# Mutating a minibinder against a Labilibaculum DUF1573 protein

The starting design is a 75-residue minibinder that lays its first strand alongside a strand of its target, a DUF1573 domain-containing protein from Labilibaculum. All structures and binding changes here are computed, and none has been checked by measurement.

Target sequence: MFCVWFFAEDYSVCPISTQVTQIKFDIMEIDMGQLEQGKPKTVSFQYKNIGEHPLLIQHVETSCGCTQPEWTKQPIKPGDSAEIKVSYDAKYSGRFFKTITVFCNTLNGMNELKIKGEVKLSVNNK

Starting binder sequence: GPSSPYEYENYLVNFKGKKYYVLVAIERDEDDPDIYKLTAYLYLNGKLYSKEKKVKYYNLYIIAKLILAFLKKIN

Structure prediction before any mutation:
């Protein structure tokens, strides 16, 4: 027996397996283009819950501290959309390619997003 | 940096003859590592409801009490 019963309340709670759904990103790689050194840039990765259960972003990992993600911690109902915002700090000049790893309640459990671009040297600070 | 992982527990709940699917997120409190933050989520009629509670420990009975209090407020 793995349920709790409150008979006077006509109430019971039974643990069930974590339900798996399906996530779809519109685009999994964004070219941020040219950035100015020292001027951060933010892009958004849109996603949709295309499965039959609530979708939850469990956490998001980045390949370096130069990349800052932001996402909703609430579940997304079937058919709903949301976004993961990714900011790049642009501290170092040159070309960059960074990976963002999204963990969620889907069969694969892990989705890789990518940002790339080029930071222009701050020759004149203006 | 990245946020800490959430643990998620799913529950089938019967309350006064109706069935509810409740998701409970479980995480340690950011300010006090001896505290757990439990957040119950429910979709009902296309609307997301939630309720959080901080506890020093949890088990199925404590979660059941949280969910009952949560459902009483919604209904």
């Amino acid at each position: 027996m793995f349920c709790v019963w409150f008979f006077a309340e006509d109430y019971s709670v039974c643990p069930i397996s974590t339900q798996v759904t399906q996530i779809k990103f519109d685009i999994m790689e964004i070219d941020m283009g040219q950035l100015e050194q020292g001027k951060p840039k933010t892009v958004s990765f849109q996603y949709k819950n295309i499965g039959e259960h609530p979708l939850l972003i469990q956490h998001v990992e980045t390949s370096c501290g130069c990349t800052q993600p932001e996402w909703t911690k609430q579940p997304i109902k079937p058919g709903d959309s949301a976004e993961i915002k990714v900011s790049y700090d642009a501290k170092y000049s040159g070309r960059f390619f960074k990976t963002i790893t999204v963990f969620c309640n889907t069969l694969n459990g892990m989705n890789e997003l990518k940002i790339k671009g080029e930071v222009k040297l701050s020759v004149n600070n203006k | 940096g990245p946020s800490s992982p959430y643990e998620y527990e799913n529950y089938l709940v019967n309350f006064k003859g109706k069935k509810y699917y409740v998701l409970v997120a479980i995480e340690r409190d950011e300010d006090d590592p001896d505290i757990y933050k439990l957040t119950a989520y429910l979709y009902l009629n296309g609307k997301l409801y939630s309720k959080e509670k901080k506890v020093k420990y949890y088990n199925l009975y404590i979660i059941a009490k949280l969910i009952l209090a949560f459902l009483k407020k919604i209904n």

Binder residues Asn10, Leu12, Asn14 and Lys16 form backbone hydrogen bonds with target Ile16, Cys14, Ser12 and Asp10, respectively. The binder's helix covers target Val4, Phe6 and Tyr11, while binder Tyr43 rests against the target loop around Pro75.

## Leu12 to Ala

For binder Leu12 to Ala, the prediction is binding about level with the running best, here the starting design. The hydrogen bond to target Cys14 runs between backbones and survives the shorter side chain. The mutation is not kept.

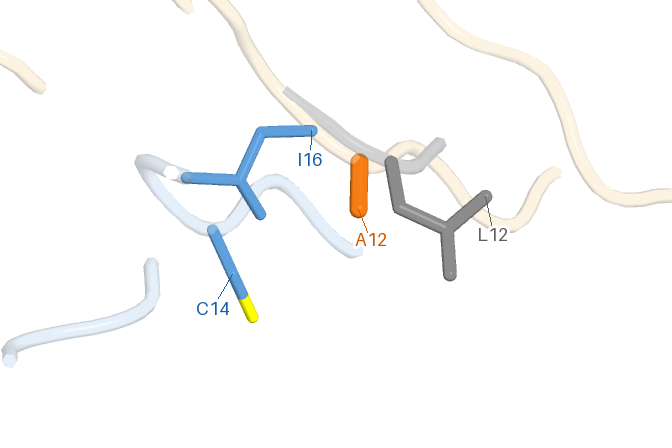
Binder Leu12 to Ala near target Cys14 and Ile16, with the old side chain gray, the new one orange and target residues blue. These views use one predicted model apiece and draw its polar contacts as dashes; the discussion ignores those that don't recur across predictions.

## Val13 to Ile

Against the target, the Val13 to Ile candidate is predicted to perform on a par with the running best. Both side chains touch target Tyr11 and Val13, and the extra carbon finds no new partner. Valine stays.

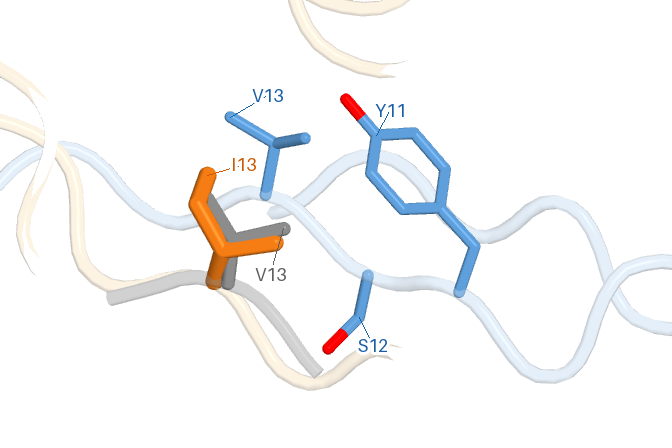
Binder Val13 to Ile beside target Tyr11, Ser12 and Val13.

## Asn14 to Asp

The computed effect of binder Asn14 to Asp on binding is neutral. Backbone pairing with target Ser12 persists, but the side-chain hydrogen bond goes. Small gains elsewhere, including a bond from binder Tyr8 to target Gln58, may compensate. Asparagine stays.

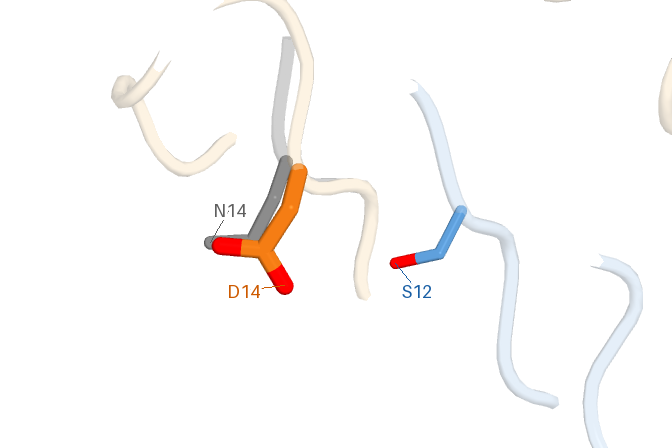
Binder Asn14 to Asp beside target Ser12.

## Tyr8 to Val

There is reason to expect that binder Tyr8 to Val makes binding neither stronger nor weaker. Valine still reaches target Leu56 and Gln58, so the ring seems dispensable in this pose. The running best is unchanged.

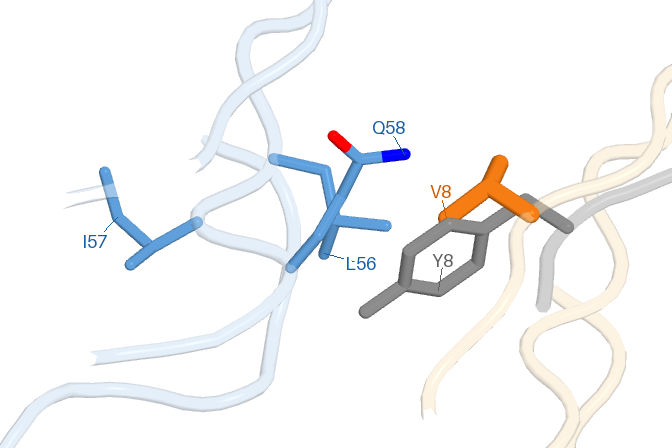
Binder Tyr8 to Val near target Leu56, Ile57 and Gln58.

## Ser4 to Gly, Tyr11 to Trp, Val13 to Gln, Tyr43 to His

Together, these mutations are predicted to render the binder far less potent at binding. The candidate cannot be placed reliably on the target, so its contacts are unknown. Previously, binder Tyr11 and Val13 lay against the target strand, and binder Tyr43 hydrogen-bonded to the backbone of target Pro75 and Lys77. Disturbing either patch could be responsible, and the set is dropped.

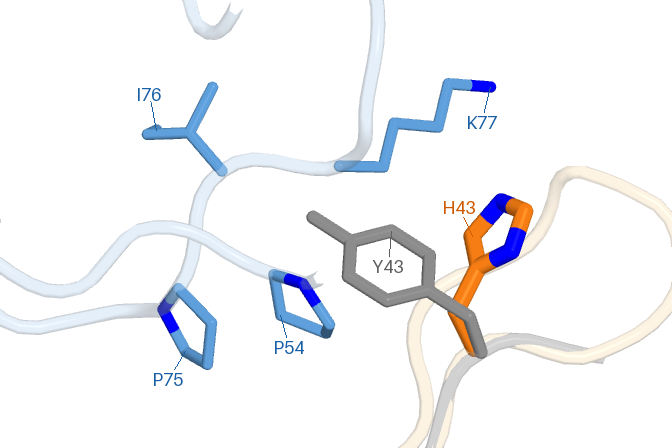
Binder Tyr43 to His, laid onto the earlier pose, with target Pro54, Pro75, Ile76 and Lys77.

## Asn10 to Ile

Asn10 to Ile leaves the binder's modelled hold on the target far tighter. Asparagine engaged only target Ile16. Isoleucine keeps that contact, adds backbone pairing with target Ser17, and nestles against target Ser17, Leu56 and Asn105. A branched, nonpolar side chain favors strand geometry and plausibly suits these greasy isoleucine and leucine neighbors better than an amide does.

The pose also shifts, bringing binder Tyr8 against target Val20 and Asn105, and binder Glu9 against target Thr18. This candidate becomes the running best.

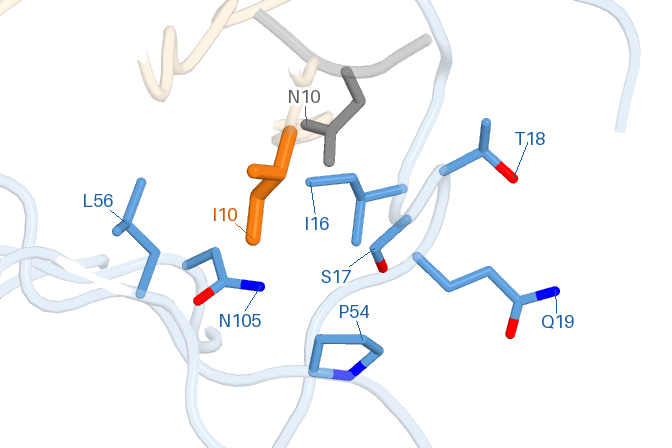
Binder Asn10 to Ile among target Ile16, Ser17, Leu56 and Asn105.

## Pro5 to Ala, Leu12 to Tyr, Leu42 to Ala, Leu48 to Arg

For this combination, the prediction is greatly weakened binding. Binder Tyr12 preserves leucine's contacts with target Cys14 and Ile16, but the other new residues find no lasting partner. Binder positions 43 and 48 both lose their packing against target His59, which may account for part of the decline. None is kept.

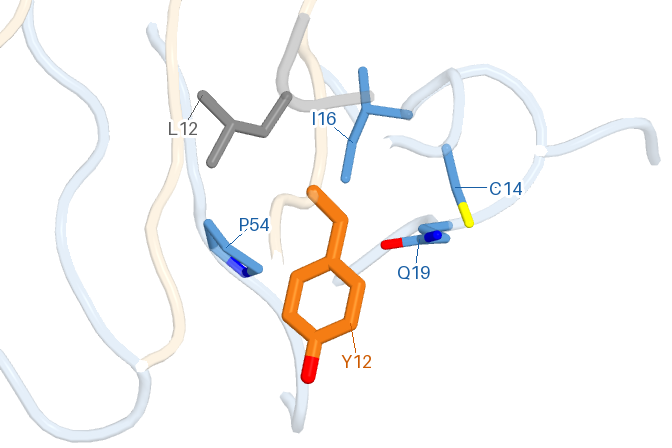
Binder Leu12 to Tyr near target Cys14, Ile16, Gln19 and Pro54.

## Glu9 to Thr, Ile10 to Gln, Leu12 to Ser, Lys16 to Val

Against the target, this form is predicted to perform worse than the running best. The pose shifts, and binder Gln10 hydrogen-bonds to target Gln19 while giving up isoleucine's contacts with target Ser17, Leu56 and Asn105. Polar bonds may be a poor trade for that packing, although the other mutations could contribute. The set is discarded.

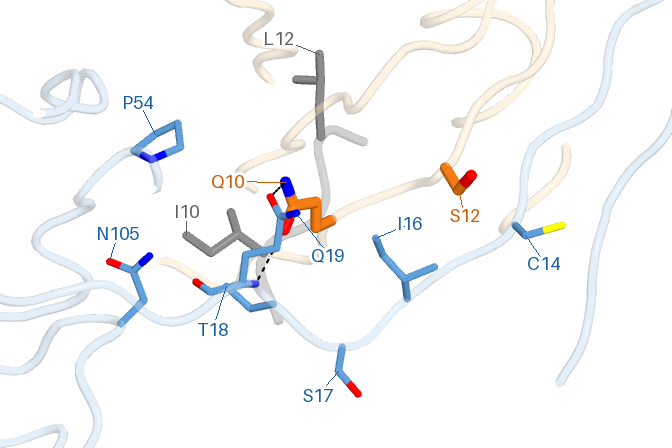
Binder Ile10 to Gln and Leu12 to Ser near target Cys14, Ile16, Ser17 and Gln19.

## Tyr11 to Phe, Asn14 to Gln, Lys16 to Gly, Leu23 to Ala

The computed effect of these mutations on binding is strongly negative. Binder Phe11 retains tyrosine's contacts, but Gln14 loses the side-chain bond to target Ser12, and binder Gly16 no longer pairs with target Asp10. Binder Ala23 falls short of target Gln58 and Asn105, which leucine reached. These losses may add up, and the running best stands.

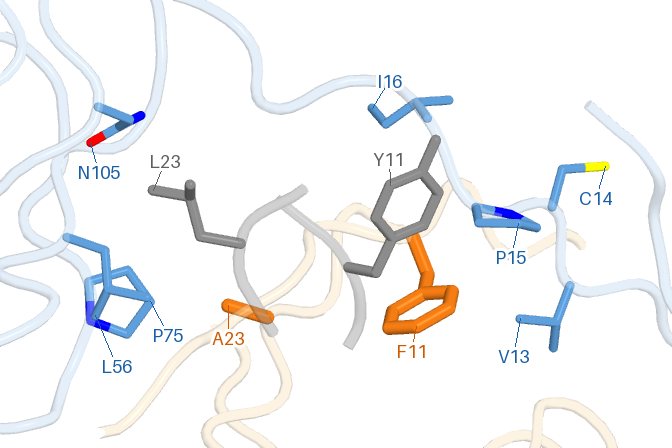
Binder Tyr11 to Phe and Leu23 to Ala with target Val13, Pro15, Leu56 and Asn105.

## Tyr6 to Pro, Leu12 to Gln, Leu23 to Met, Lys53 to Val

There is reason to expect that these mutations make binding stronger. Binder Met23 keeps leucine's contacts with target Gln58 and Asn105 and extends to target Leu56 and Cys104. Binder Gln12 retains its predecessor's contacts, while Pro6 and Val53 make no stable ones. Methionine's flexible, nonpolar reach is a plausible explanation, but it is not tested alone. All four mutations enter the running best.

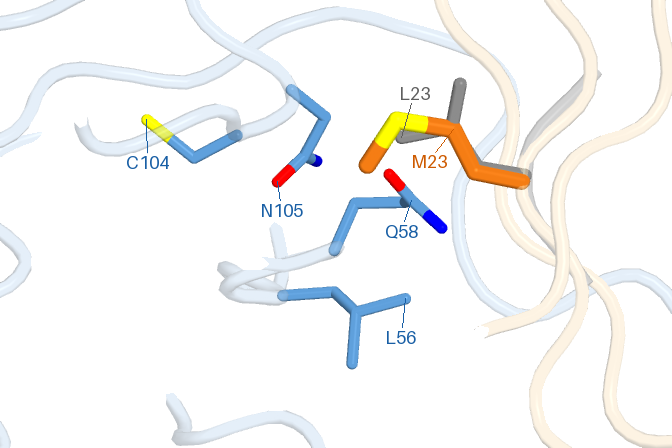
Binder Leu23 to Met among target Leu56, Gln58, Cys104 and Asn105.

## Glu9 to Asp, Leu48 to Ile, Ala64 to Tyr, Leu68 to Gln

These mutations render the design a far weaker binder in the prediction, and no dependable pose emerges. Before, binder Ala64 sat against target Val4 and Val13, and binder Leu68 against target Phe6, Glu9 and Tyr11. Tyrosine might crowd the first site and glutamine might be too polar for the second, though neither is isolated. The set is dropped.

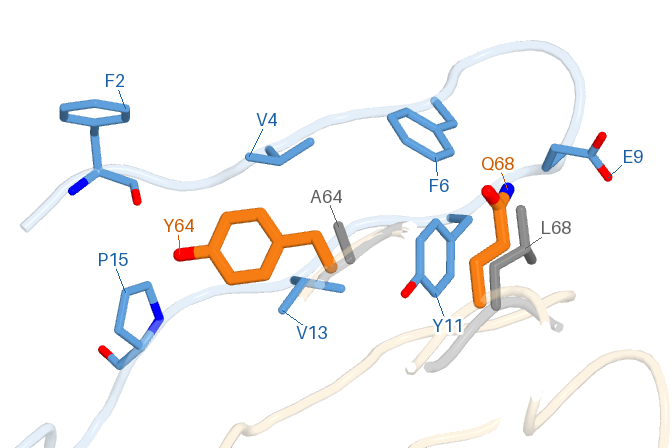
Binder Ala64 to Tyr and Leu68 to Gln, laid onto the earlier pose, with target Val4, Phe6, Tyr11 and Val13.

## Tyr21 to Glu

Tyr21 to Glu leaves the binder's predicted hold far looser. The ring spanned target Ile16, Leu56, Gln74 and Pro75, whereas glutamate only grazes target Gln19 and His53. Binder Tyr8 and Glu9 also lose contacts. This largely nonpolar patch probably suits a broad ring much better than a charge, and tyrosine stays.

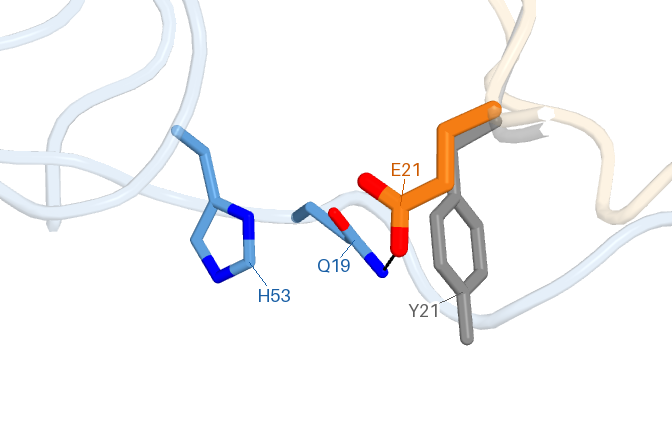
Binder Tyr21 to Glu, with the old binder laid onto the new pose, near target Gln19 and His53.

## Leu48 to Ala

For binder Leu48 to Ala, predicted binding is essentially unchanged. Alanine still touches target His59, suggesting that little bulk is needed here, although binder Met23 slips off target Leu56. The mutation is not kept.

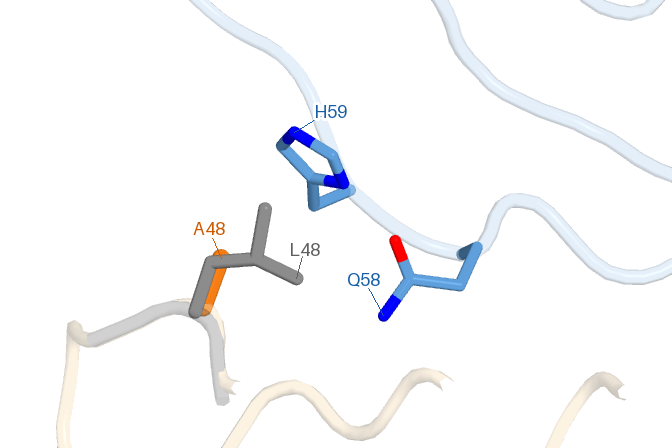
Binder Leu48 to Ala beside target Gln58 and His59.

## Met23 to Glu, Leu42 to Val, Tyr61 to Phe, Ile67 to Val

Against the target, this candidate is computed to perform far worse than the running best. Binder Phe61 and Val67 maintain the contacts with target Phe6 and Tyr11, but binder Glu23 loses all of methionine's packing. The cost of burying a charge is a likely contributor, and the set is discarded.

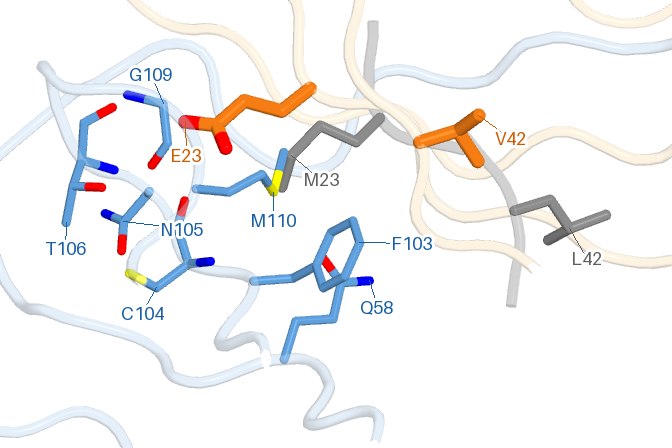
Binder Met23 to Glu and Leu42 to Val near target Gln58, Cys104 and Asn105.

## Val13 to Ala

The predicted effect of binder Val13 to Ala on binding is neutral. Alanine loses target Tyr11 but still meets target Val13. Since isoleucine was also tolerated, nonpolar side chains of several sizes appear to fit. Valine stays.

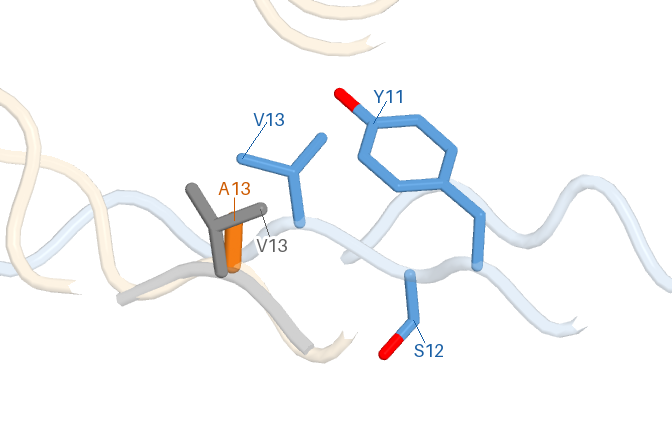
Binder Val13 to Ala beside target Tyr11, Ser12 and Val13.

## Ile10 to Gln, Lys16 to Asn, Tyr41 to Leu, Leu48 to Ser

There is reason to expect that these mutations make binding far weaker. In a shifted pose, binder Gln10 again trades target Ser17, Leu56 and Asn105 for Gln19. Binder positions 41 and 48 also let go of target Gln58 and His59, respectively, which may deepen the loss. None is kept.

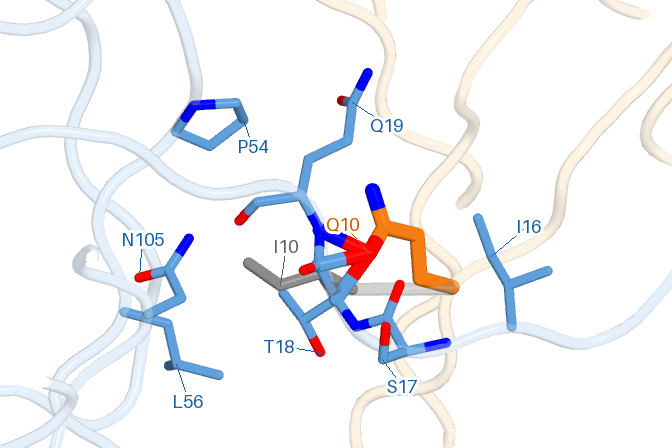
Binder Ile10 to Gln among target Ile16, Ser17, Gln19, Leu56 and Asn105.

## The final design and what this target wants

The best design overall carries Tyr6 to Pro, Asn10 to Ile, Leu12 to Gln, Leu23 to Met and Lys53 to Val. It is predicted to bind far better than the start, with a confidently modelled interface.

Final binder sequence: GPSSPPEYEIYQVNFKGKKYYVMVAIERDEDDPDIYKLTAYLYLNGKLYSKEVKVKYYNLYIIAKLILAFLKKIN

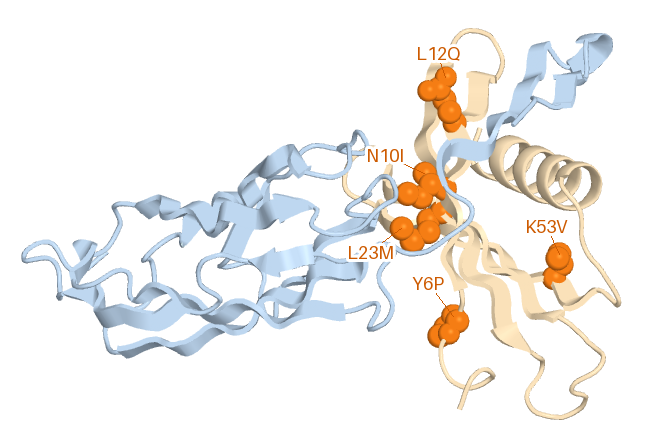
The final complex, with the target pale blue, the binder pale orange and side chains that differ from the start as orange spheres.

The predictions favor a binder strand paired with the target's backbone from Asp10 to Ser17, backed by nonpolar packing around target Ile16, Leu56 and Asn105. On the binder, that means a branched isoleucine at position 10, an aromatic ring at 21 and probably a long, uncharged side chain at 23. Single mutations support the first two, while the third is inferred from combinations.

Combinations also suggest keeping binder position 64 small and 68 hydrophobic, facing target Val4, Phe6 and Tyr11, and retaining binder Tyr41 and Tyr43 beside target Gln58 and His59. Binder positions 12, 13 and 48 each tolerate alanine. The predictions argue against a negative charge at binder position 21 and, less directly, against one at 23, a polar amide at 10, or a polar or charged side chain at 48.